# Mutating a nanobody against a Mycobacteriales ATP-binding protein

A tyrosine on a β-strand, near a helix bearing a phenylalanine and a leucine, marks this site on an ATP-binding protein from Mycobacteriales. All structures and binding changes here are computed, not measured.

Target sequence (possibly a single domain): MMTHRGGRHMAVEVKIGITDSPRELTIASTLTSDKAFAEVEAALGGKQQLLSLVDDKGARYLIPVTKIAYVEVGASENRRVGFGS

Starting nanobody: QVQLQESGGGLVQPGGSLRLSCAASGSRILFPLTGWYRQTPGNQRELVATITIDGSANYADSLKGRFTISRENAENTVYLQMNSLKPEDTAIYYCKYDRGGYSSGGGAYWGQGTQVTVSS

Co-folded model of the target and the binder:
Amino acid sequence: MMTHRGGRHMAVEVKIGITDSPRELTIASTLTSDKAFAEVEAALGGKQQLLSLVDDKGARYLIPVTKIAYVEVGASENRRVGFGS
Amino acid sequence: QVQLQESGGGLVQPGGSLRLSCAASGSRILFPLTGWYRQTPGNQRELVATITIDGSANYADSLKGRFTISRENAENTVYLQMNSLKPEDTAIYYCKYDRGGYSSGGGAYWGQGTQVTVSS
């Protein structure tokens, strides 16, 4: 059985550039764009050693702040992500 | 792709003030450190000021408290307020966002520069 609810924001992409590497991590966060931005700002600007984010599948990412070259936080998206059980 | 746009330069008399702006276009991108540099012909770019995300600022000693750097993270913009301008402040002013990593160009984004001219 499937129900649809319009107007929900699903996932926000958080892209993380890694110092001294061509790698870029992409994390599909369930936070709103503003909340994701605030968490990244707190980690990069505070005394935290790690940025911790959880993706839309519950996986946890721990990225040392000293290895972060930049973070890009996507805008709020109205696009639905696939259905889960 | 980040693109940086400086504005606010121009011609000003000694003792005057200017406010430079540097806006980064595109999605919201946060760098731990951003700053302003300046360059005169035949010389290396010299540091003017840097600022962290939490607003902690550092200045080149030679500026003697005449310049103030600030940032608006929500607007992806960094500012340089320049007061009590002197002819020796004449230079091209560049903003810099340091990316790091293996990208060509040394891992930094630089603006195109804005000319500041202090002349009577």

Numbering is sequential along each chain, not an antibody scheme. The binder's CDR1 loop runs along the target's Y70 to V73 strand, CDR2 meets the helix end at target L44, and CDR3 reaches the target's D20 to P22 loop. Mutations are always in the binder, and each mutant is compared with the parent sequence, the best design so far.

## L to V at position 30, P to Q at 32, I to S at 53

Q: In CDR1, L30 touches target F37, V40 and E41 and hydrogen-bonds to the V71 backbone, while P32 grazes target I68 and A69. In CDR2, I53 rests on target L44 and G45. Hypothetically, would these mutations make binding worse or better?

A: Far better, by prediction, and this mutant becomes the parent sequence. V30 keeps its backbone bond and trades target E41 for greasy L44. Q32 hydrogen-bonds to the target backbone at V65, I68 and A69, while binder S53 and D54 bond to that of L44. Satisfying exposed backbone probably helps, though no mutation is tested alone.

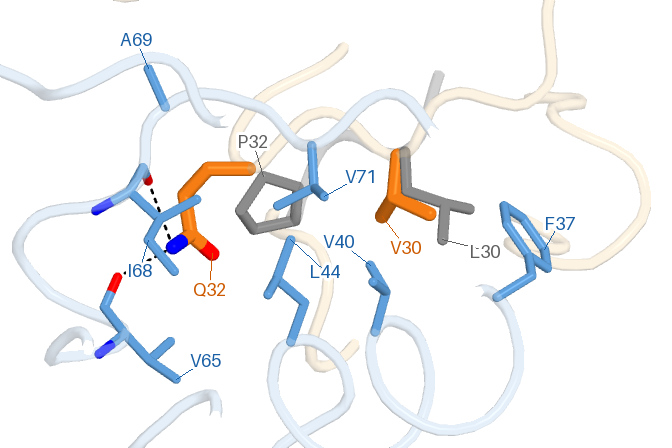
L to V at position 30 and P to Q at 32 near target F37, L44 and A69, with old side chains gray, new ones orange and target residues blue. Only one of the repeated predictions is pictured each time, with dashes for its possible hydrogen bonds; the text counts only contacts that most of the models share.

## R to V at position 99

Q: R99, in CDR3, lies against target Y70. In which direction does valine push binding?

A: Downward, in the model. V99 still touches Y70, so the contacts leave the loss unexplained, though long, charged arginine may suit an aromatic ring better.

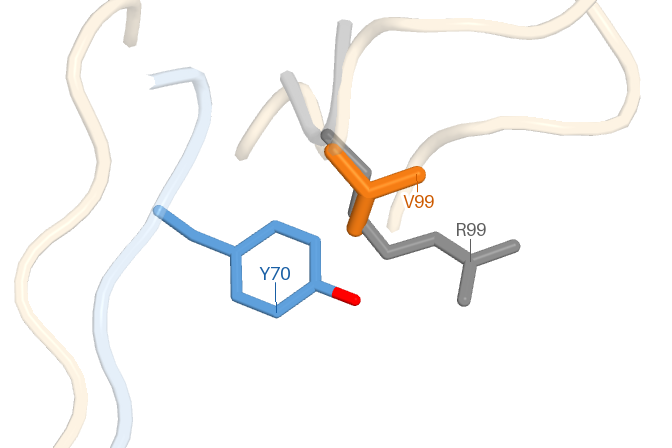
R to V at position 99 beside target Y70.

## F to Y at position 31

Q: F31, in CDR1, also leans on target Y70. Does adding a hydroxyl do anything to binding?

A: Yes, predicted binding weakens greatly, and no reliable pose emerges. Perhaps the hydroxyl finds no room or no polar partner.

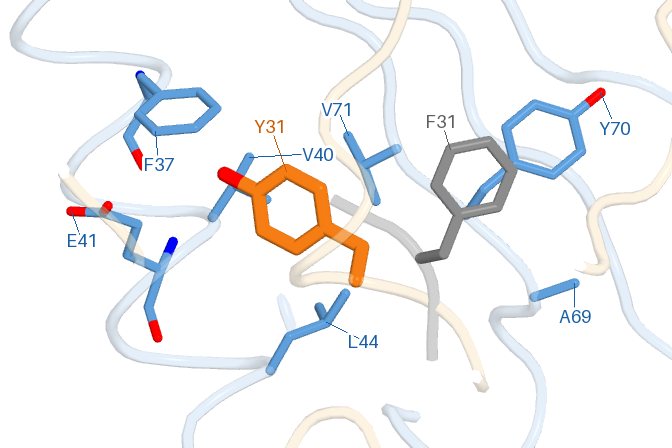
F to Y at position 31, overlaid on the parent's pose, near target Y70 and L44.

## R to A at position 28, I to D at 29, F to M at 31

Q: R28 forms a salt bridge with target D34, rests on F37 and bonds to the V73 backbone. I29 touches target Y70 and E72, and F31 touches Y70. Does this mutant bind more tightly than the parent sequence?

A: No, it is predicted to bind far less tightly, and its placement is uncertain. Losing the salt bridge, removing a ring and bringing an acid near target E72 could each contribute.

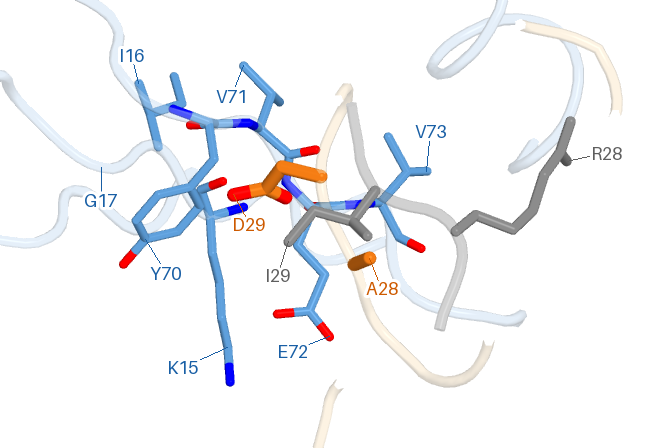
R to A at position 28 and I to D at 29, overlaid on the parent's pose, near target Y70 and E72.

## S to Y at position 27, V to I at 30, F to V at 31, D to L at 54

Q: S27 hydrogen-bonds to target E72, V30 sits among target F37, V40 and L44, F31 meets Y70, and D54 contacts L44 and G45. If all four change, would binding suffer?

A: Yes, predicted binding suffers badly. With no dependable pose, the cause stays open; losing the binder's F31 ring is one candidate.

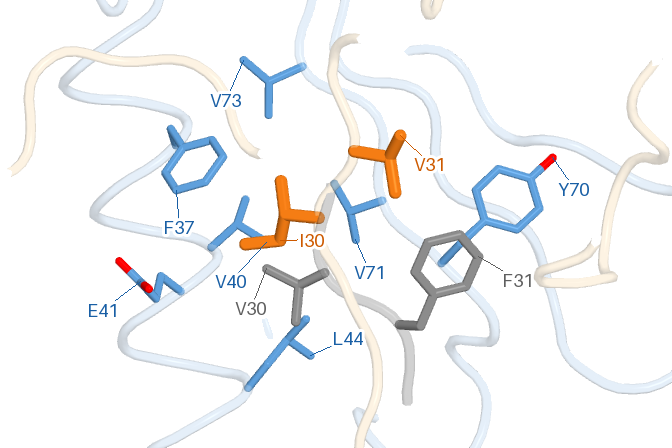
V to I at position 30 and F to V at 31 near target F37, L44 and Y70.

## R to M at position 28, V to M at 30, S to L at 53

Q: R28 pairs with target D34, V30 nestles against the target helix, and S53 bonds to the target's L44 backbone. Would this trio make binding worse or better?

A: Much worse, as modelled. Both methionines pack against the helix, but the salt bridge disappears, as do the bonds from binder positions 53 and 54 to target L44. Greasy contact apparently cannot replace these polar links.

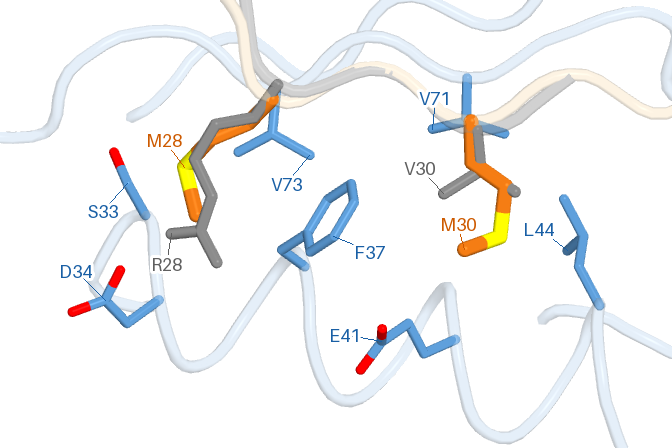
R to M at position 28 and V to M at 30 near target D34, F37 and L44.

## V to P at position 30, F to M at 31, Y to F at 102, S to H at 104

Q: V30 bonds to the target's V71 backbone, and F31 touches Y70. In CDR3, Y102 touches target D20, while S104 has no steady partner. Which way do these mutations push binding?

A: Sharply downward in the prediction, which settles on no pose. Proline lacks a backbone NH and may disrupt pairing with the target strand, but the other mutations could share responsibility.

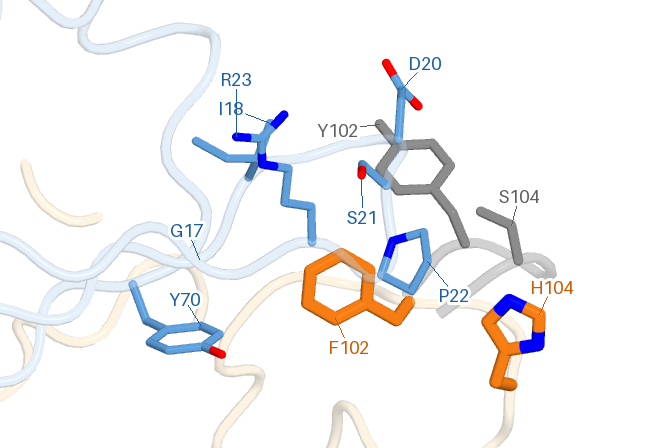
Y to F at position 102 and S to H at 104, overlaid on the parent's pose, near target D20 and P22.

## R to L at position 28, I to F at 29, Q to L at 32, R to Y at 99

Q: R28 pairs with target D34, Q32 bonds to target backbone, and I29 and R99 both touch target Y70. Do these replacements affect binding?

A: Yes, they are predicted to weaken it greatly, leaving no trustworthy pose. Leucine side chains can make neither the salt bridge nor glutamine's hydrogen bonds, a plausible part of the loss.

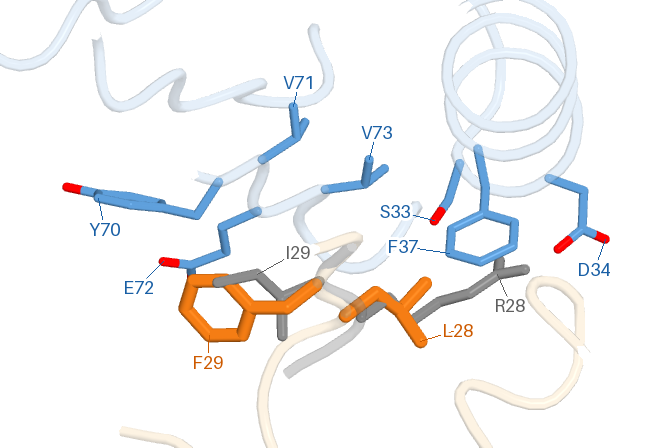
R to L at position 28 and I to F at 29 near target D34, F37 and Y70.

## G to V at position 100

Q: G100, in CDR3, only brushes target A69. Does the valine mutant bind more tightly?

A: No, less tightly, by prediction. V100 skims target T19, D20, S21 and A69 without packing firmly. The loop may need glycine's small size or flexibility.

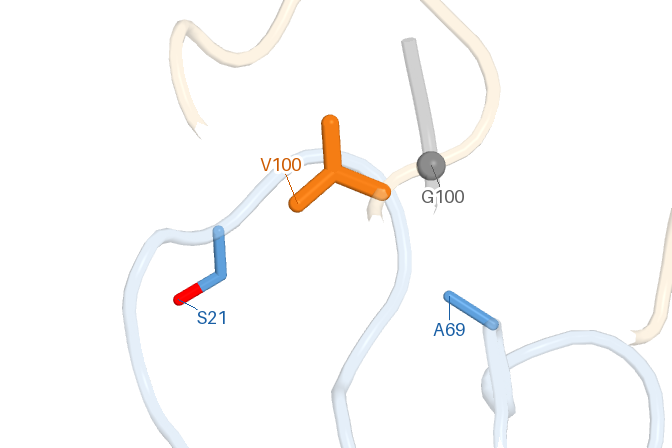
G to V at position 100 near target S21 and A69.

## I to R at position 29, V to L at 30, S to L at 104

Q: I29 touches target Y70 and E72, V30 touches target F37, V40 and L44, and S104 has no regular contact. Would binding suffer with these mutations?

A: No, predicted binding holds about steady, and the parent sequence stays. R29 gains a salt bridge with target E72 but leaves Y70, L30 loses target F37, and L104 remains unengaged. Gains and losses may cancel.

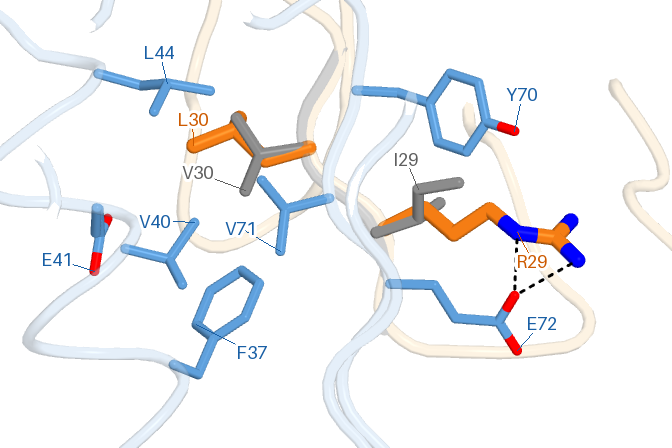
I to R at position 29 and V to L at 30 near target E72, V40 and L44.

## I to V at position 29, F to I at 31, S to R at 104

Q: I29 and F31 both touch target Y70, while S104 makes no lasting contact. Would these mutations make binding worse or better?

A: Far worse, in the model. V29 holds only target E72, I31 just grazes A69 and Y70, and R104 brushes P22. Loosened packing around the target tyrosine is a likely cause.

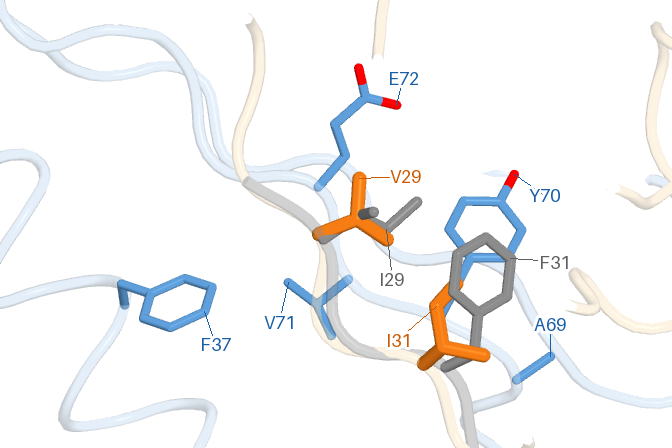
I to V at position 29 and F to I at 31 near target Y70 and E72.

## S to G at position 27, Y to W at 102, G to F at 105

Q: S27 bonds to target E72, Y102 touches target D20, and G105, in CDR3, has no steady partner. In which direction does binding move?

A: Steeply downward, as computed. The nanobody adopts a different pose, with F105 on target A38, G27 grazing A69 and W102 grazing G82. A bulkier CDR3 may not fit the earlier arrangement.

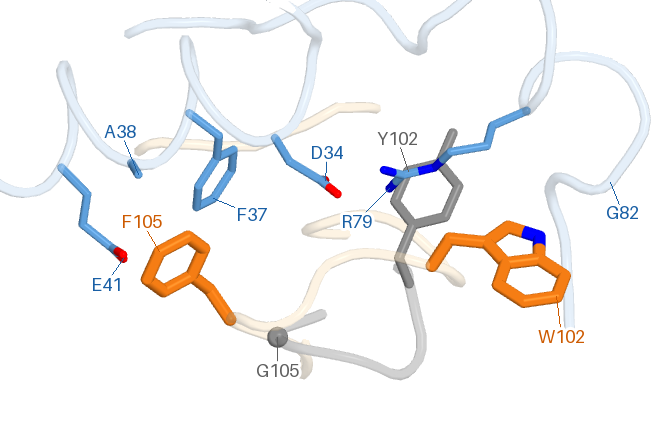
Y to W at position 102 and G to F at 105, with the parent overlaid on the new pose, near target A38 and G82.

## R to I at position 28

Q: R28 contacts target D34, F37 and V73. Does isoleucine do anything to binding?

A: Yes, it weakens predicted binding. I28 packs against F37 and V73 and keeps the backbone bond, but the salt bridge is gone, and binder Y102 leaves target D20. This single mutation suggests that arginine's charge matters.

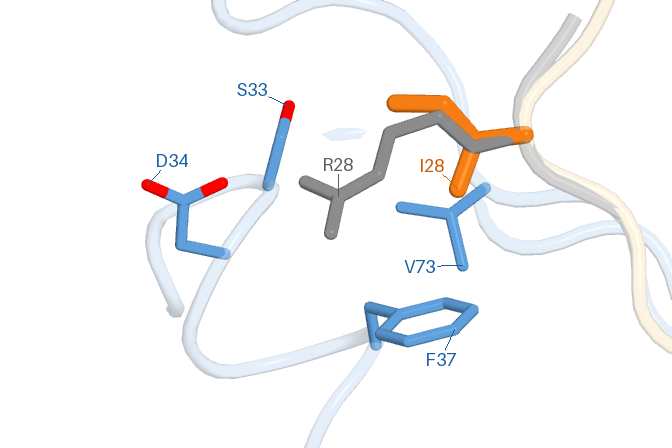
R to I at position 28 near target D34, F37 and V73.

## V to A at position 30, S to N at 53, D to F at 98, Y to P at 102

Q: V30 touches target F37, V40 and L44, and S53 bonds to L44. In CDR3, D98 grazes target A69 and Y102 touches D20. Does this mutant bind more tightly?

A: No, the prediction is far weaker binding. A30 packs only on target F37, N53 loses the hydrogen bond, F98 still only grazes A69, and P102 disengages. Binder Q32 also loses its bond to target I68. New links from binder R99 to target E24 and binder S103 to target D20 apparently cannot compensate.

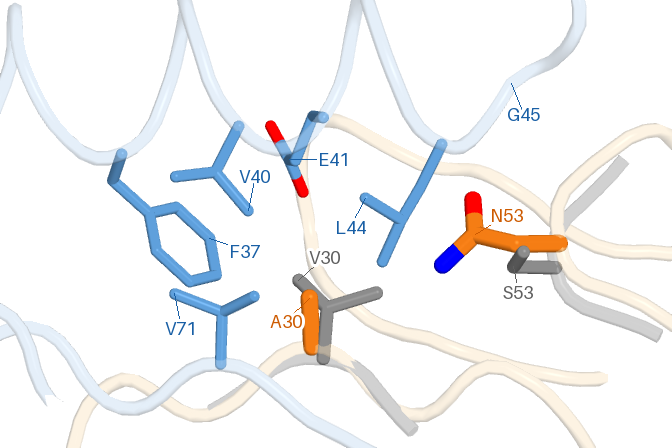
V to A at position 30 and S to N at 53 near target F37, V40 and L44.

## R to F at position 28, I to W at 29, S to W at 53

Q: R28 pairs with target D34, I29 touches Y70 and E72, and S53 bonds to L44. With aromatics at all three positions, would binding suffer?

A: Yes, heavily, by prediction. All three rings find packing, but the salt bridge goes, along with hydrogen bonds to the target backbone at L44 and I68. Their bulk may pry neighboring polar contacts apart.

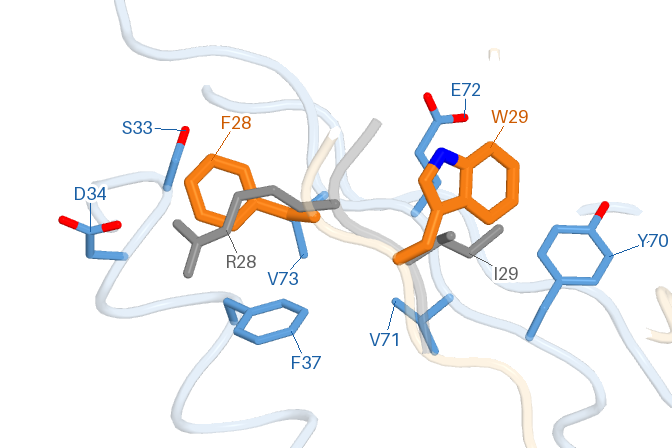
R to F at position 28 and I to W at 29 near target D34, F37 and Y70.

## G to K at position 26

Q: G26, in CDR1, has no steady contact with the target. Would lysine make binding worse or better?

A: Better, in the model, so this becomes the parent sequence. K26 forms a salt bridge with target E72, which binder S27 releases, and binder R28 gains packing on target V73. A positive charge probably suits this glutamate better than a hydroxyl does.

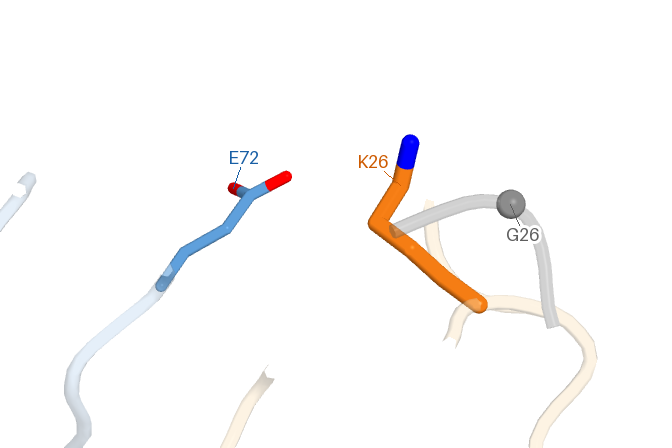
G to K at position 26 beside target E72.

## I to V at position 29, T to M at 34, T to R at 52, G to F at 101

Q: I29 now touches just target E72. T34 in CDR1 and T52 in CDR2 lack steady partners, and G101 in CDR3 brushes target D20. Which way do these mutations push binding?

A: Upward, by prediction, and all four enter the parent sequence. F101 packs on target S21 and P22 as binder Y102 leaves P22, and binder R28 gains a hydrogen bond to target S33 while losing its V73 packing. V29 keeps target E72; M34 and R52 make no steady contact. A ring against proline is a plausible benefit, though untested alone.

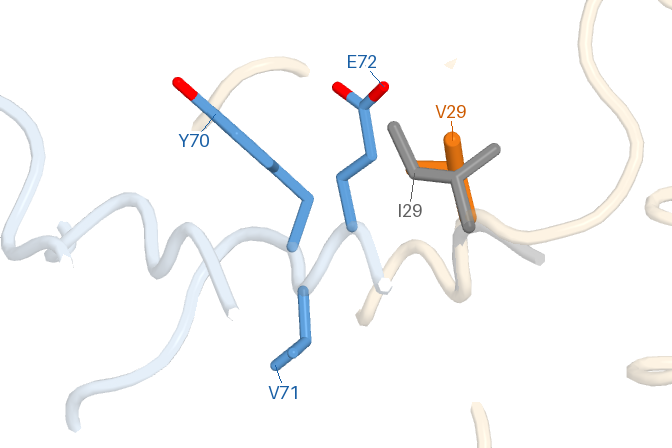
I to V at position 29 near target Y70 and E72.

## G to P at position 100

Q: G100 now forms a backbone hydrogen bond with target D20. Does proline affect binding?

A: Yes, it weakens computed binding. P100 packs on target A69 but loses that bond, and new contacts from binder R99 to target E24 and Y70 do not make up the difference. Like valine, proline may restrict a loop that needs glycine.

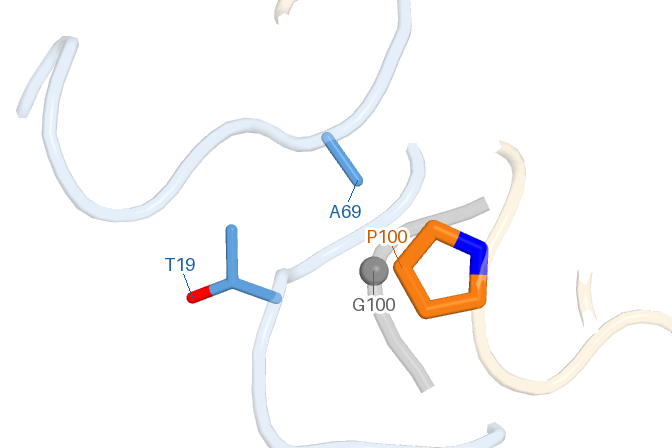
G to P at position 100 near target T19 and A69.

## V to I at position 29, V to I at 30, F to P at 31, Q to F at 32

Q: These CDR1 residues contact, in order, target E72, the helix, Y70 and the backbone around I68. Does this mutant bind more tightly?

A: No, it is expected to bind far less tightly and has no convincing pose. Losing the binder's F31 ring and Q32 amide together could undo the grip along the strand.

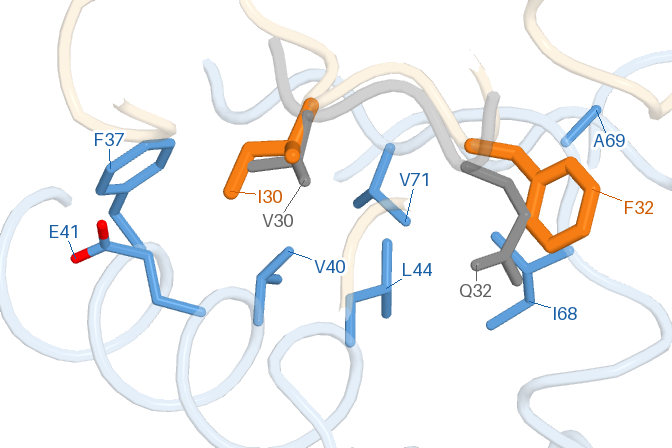
V to I at position 30 and Q to F at 32, overlaid on the parent's pose, near target F37, L44 and I68.

## The resulting nanobody

The best design has K26, V29, V30, Q32, M34, R52, S53 and F101 in place of the starting residues. It is predicted to bind far better than the start, with a confidently modelled interface.

Final sequence: QVQLQESGGGLVQPGGSLRLSCAASKSRVVFQLMGWYRQTPGNQRELVATIRSDGSANYADSLKGRFTISRENAENTVYLQMNSLKPEDTAIYYCKYDRGFYSSGGGAYWGQGTQVTVSS

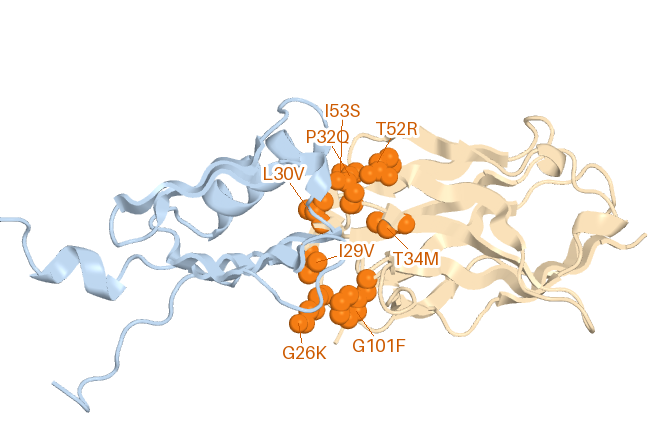
The final complex, with the target pale blue, the binder pale orange and side chains that differ from the start as orange spheres.

## What this target wants

The predictions favor a CDR1 that pairs backbone to backbone with target A69, V71 and V73. Positive side chains at binder positions 26 and 28 meet target E72 and D34, a medium aliphatic residue at 30 fits the helix, and phenylalanine at 31 covers target Y70. Binder position 29 appears more tolerant.

The favored designs also offer the target backbone polar partners through binder Q32 and S53, though these arrive together with V30. In CDR3 they keep R99 and G100, and the best adds a ring at 101 against target P22.

The predictions argue against replacing binder F31, even with tyrosine, against giving up binder G100, and against trading salt bridges or hydrogen bonds for hydrophobic bulk.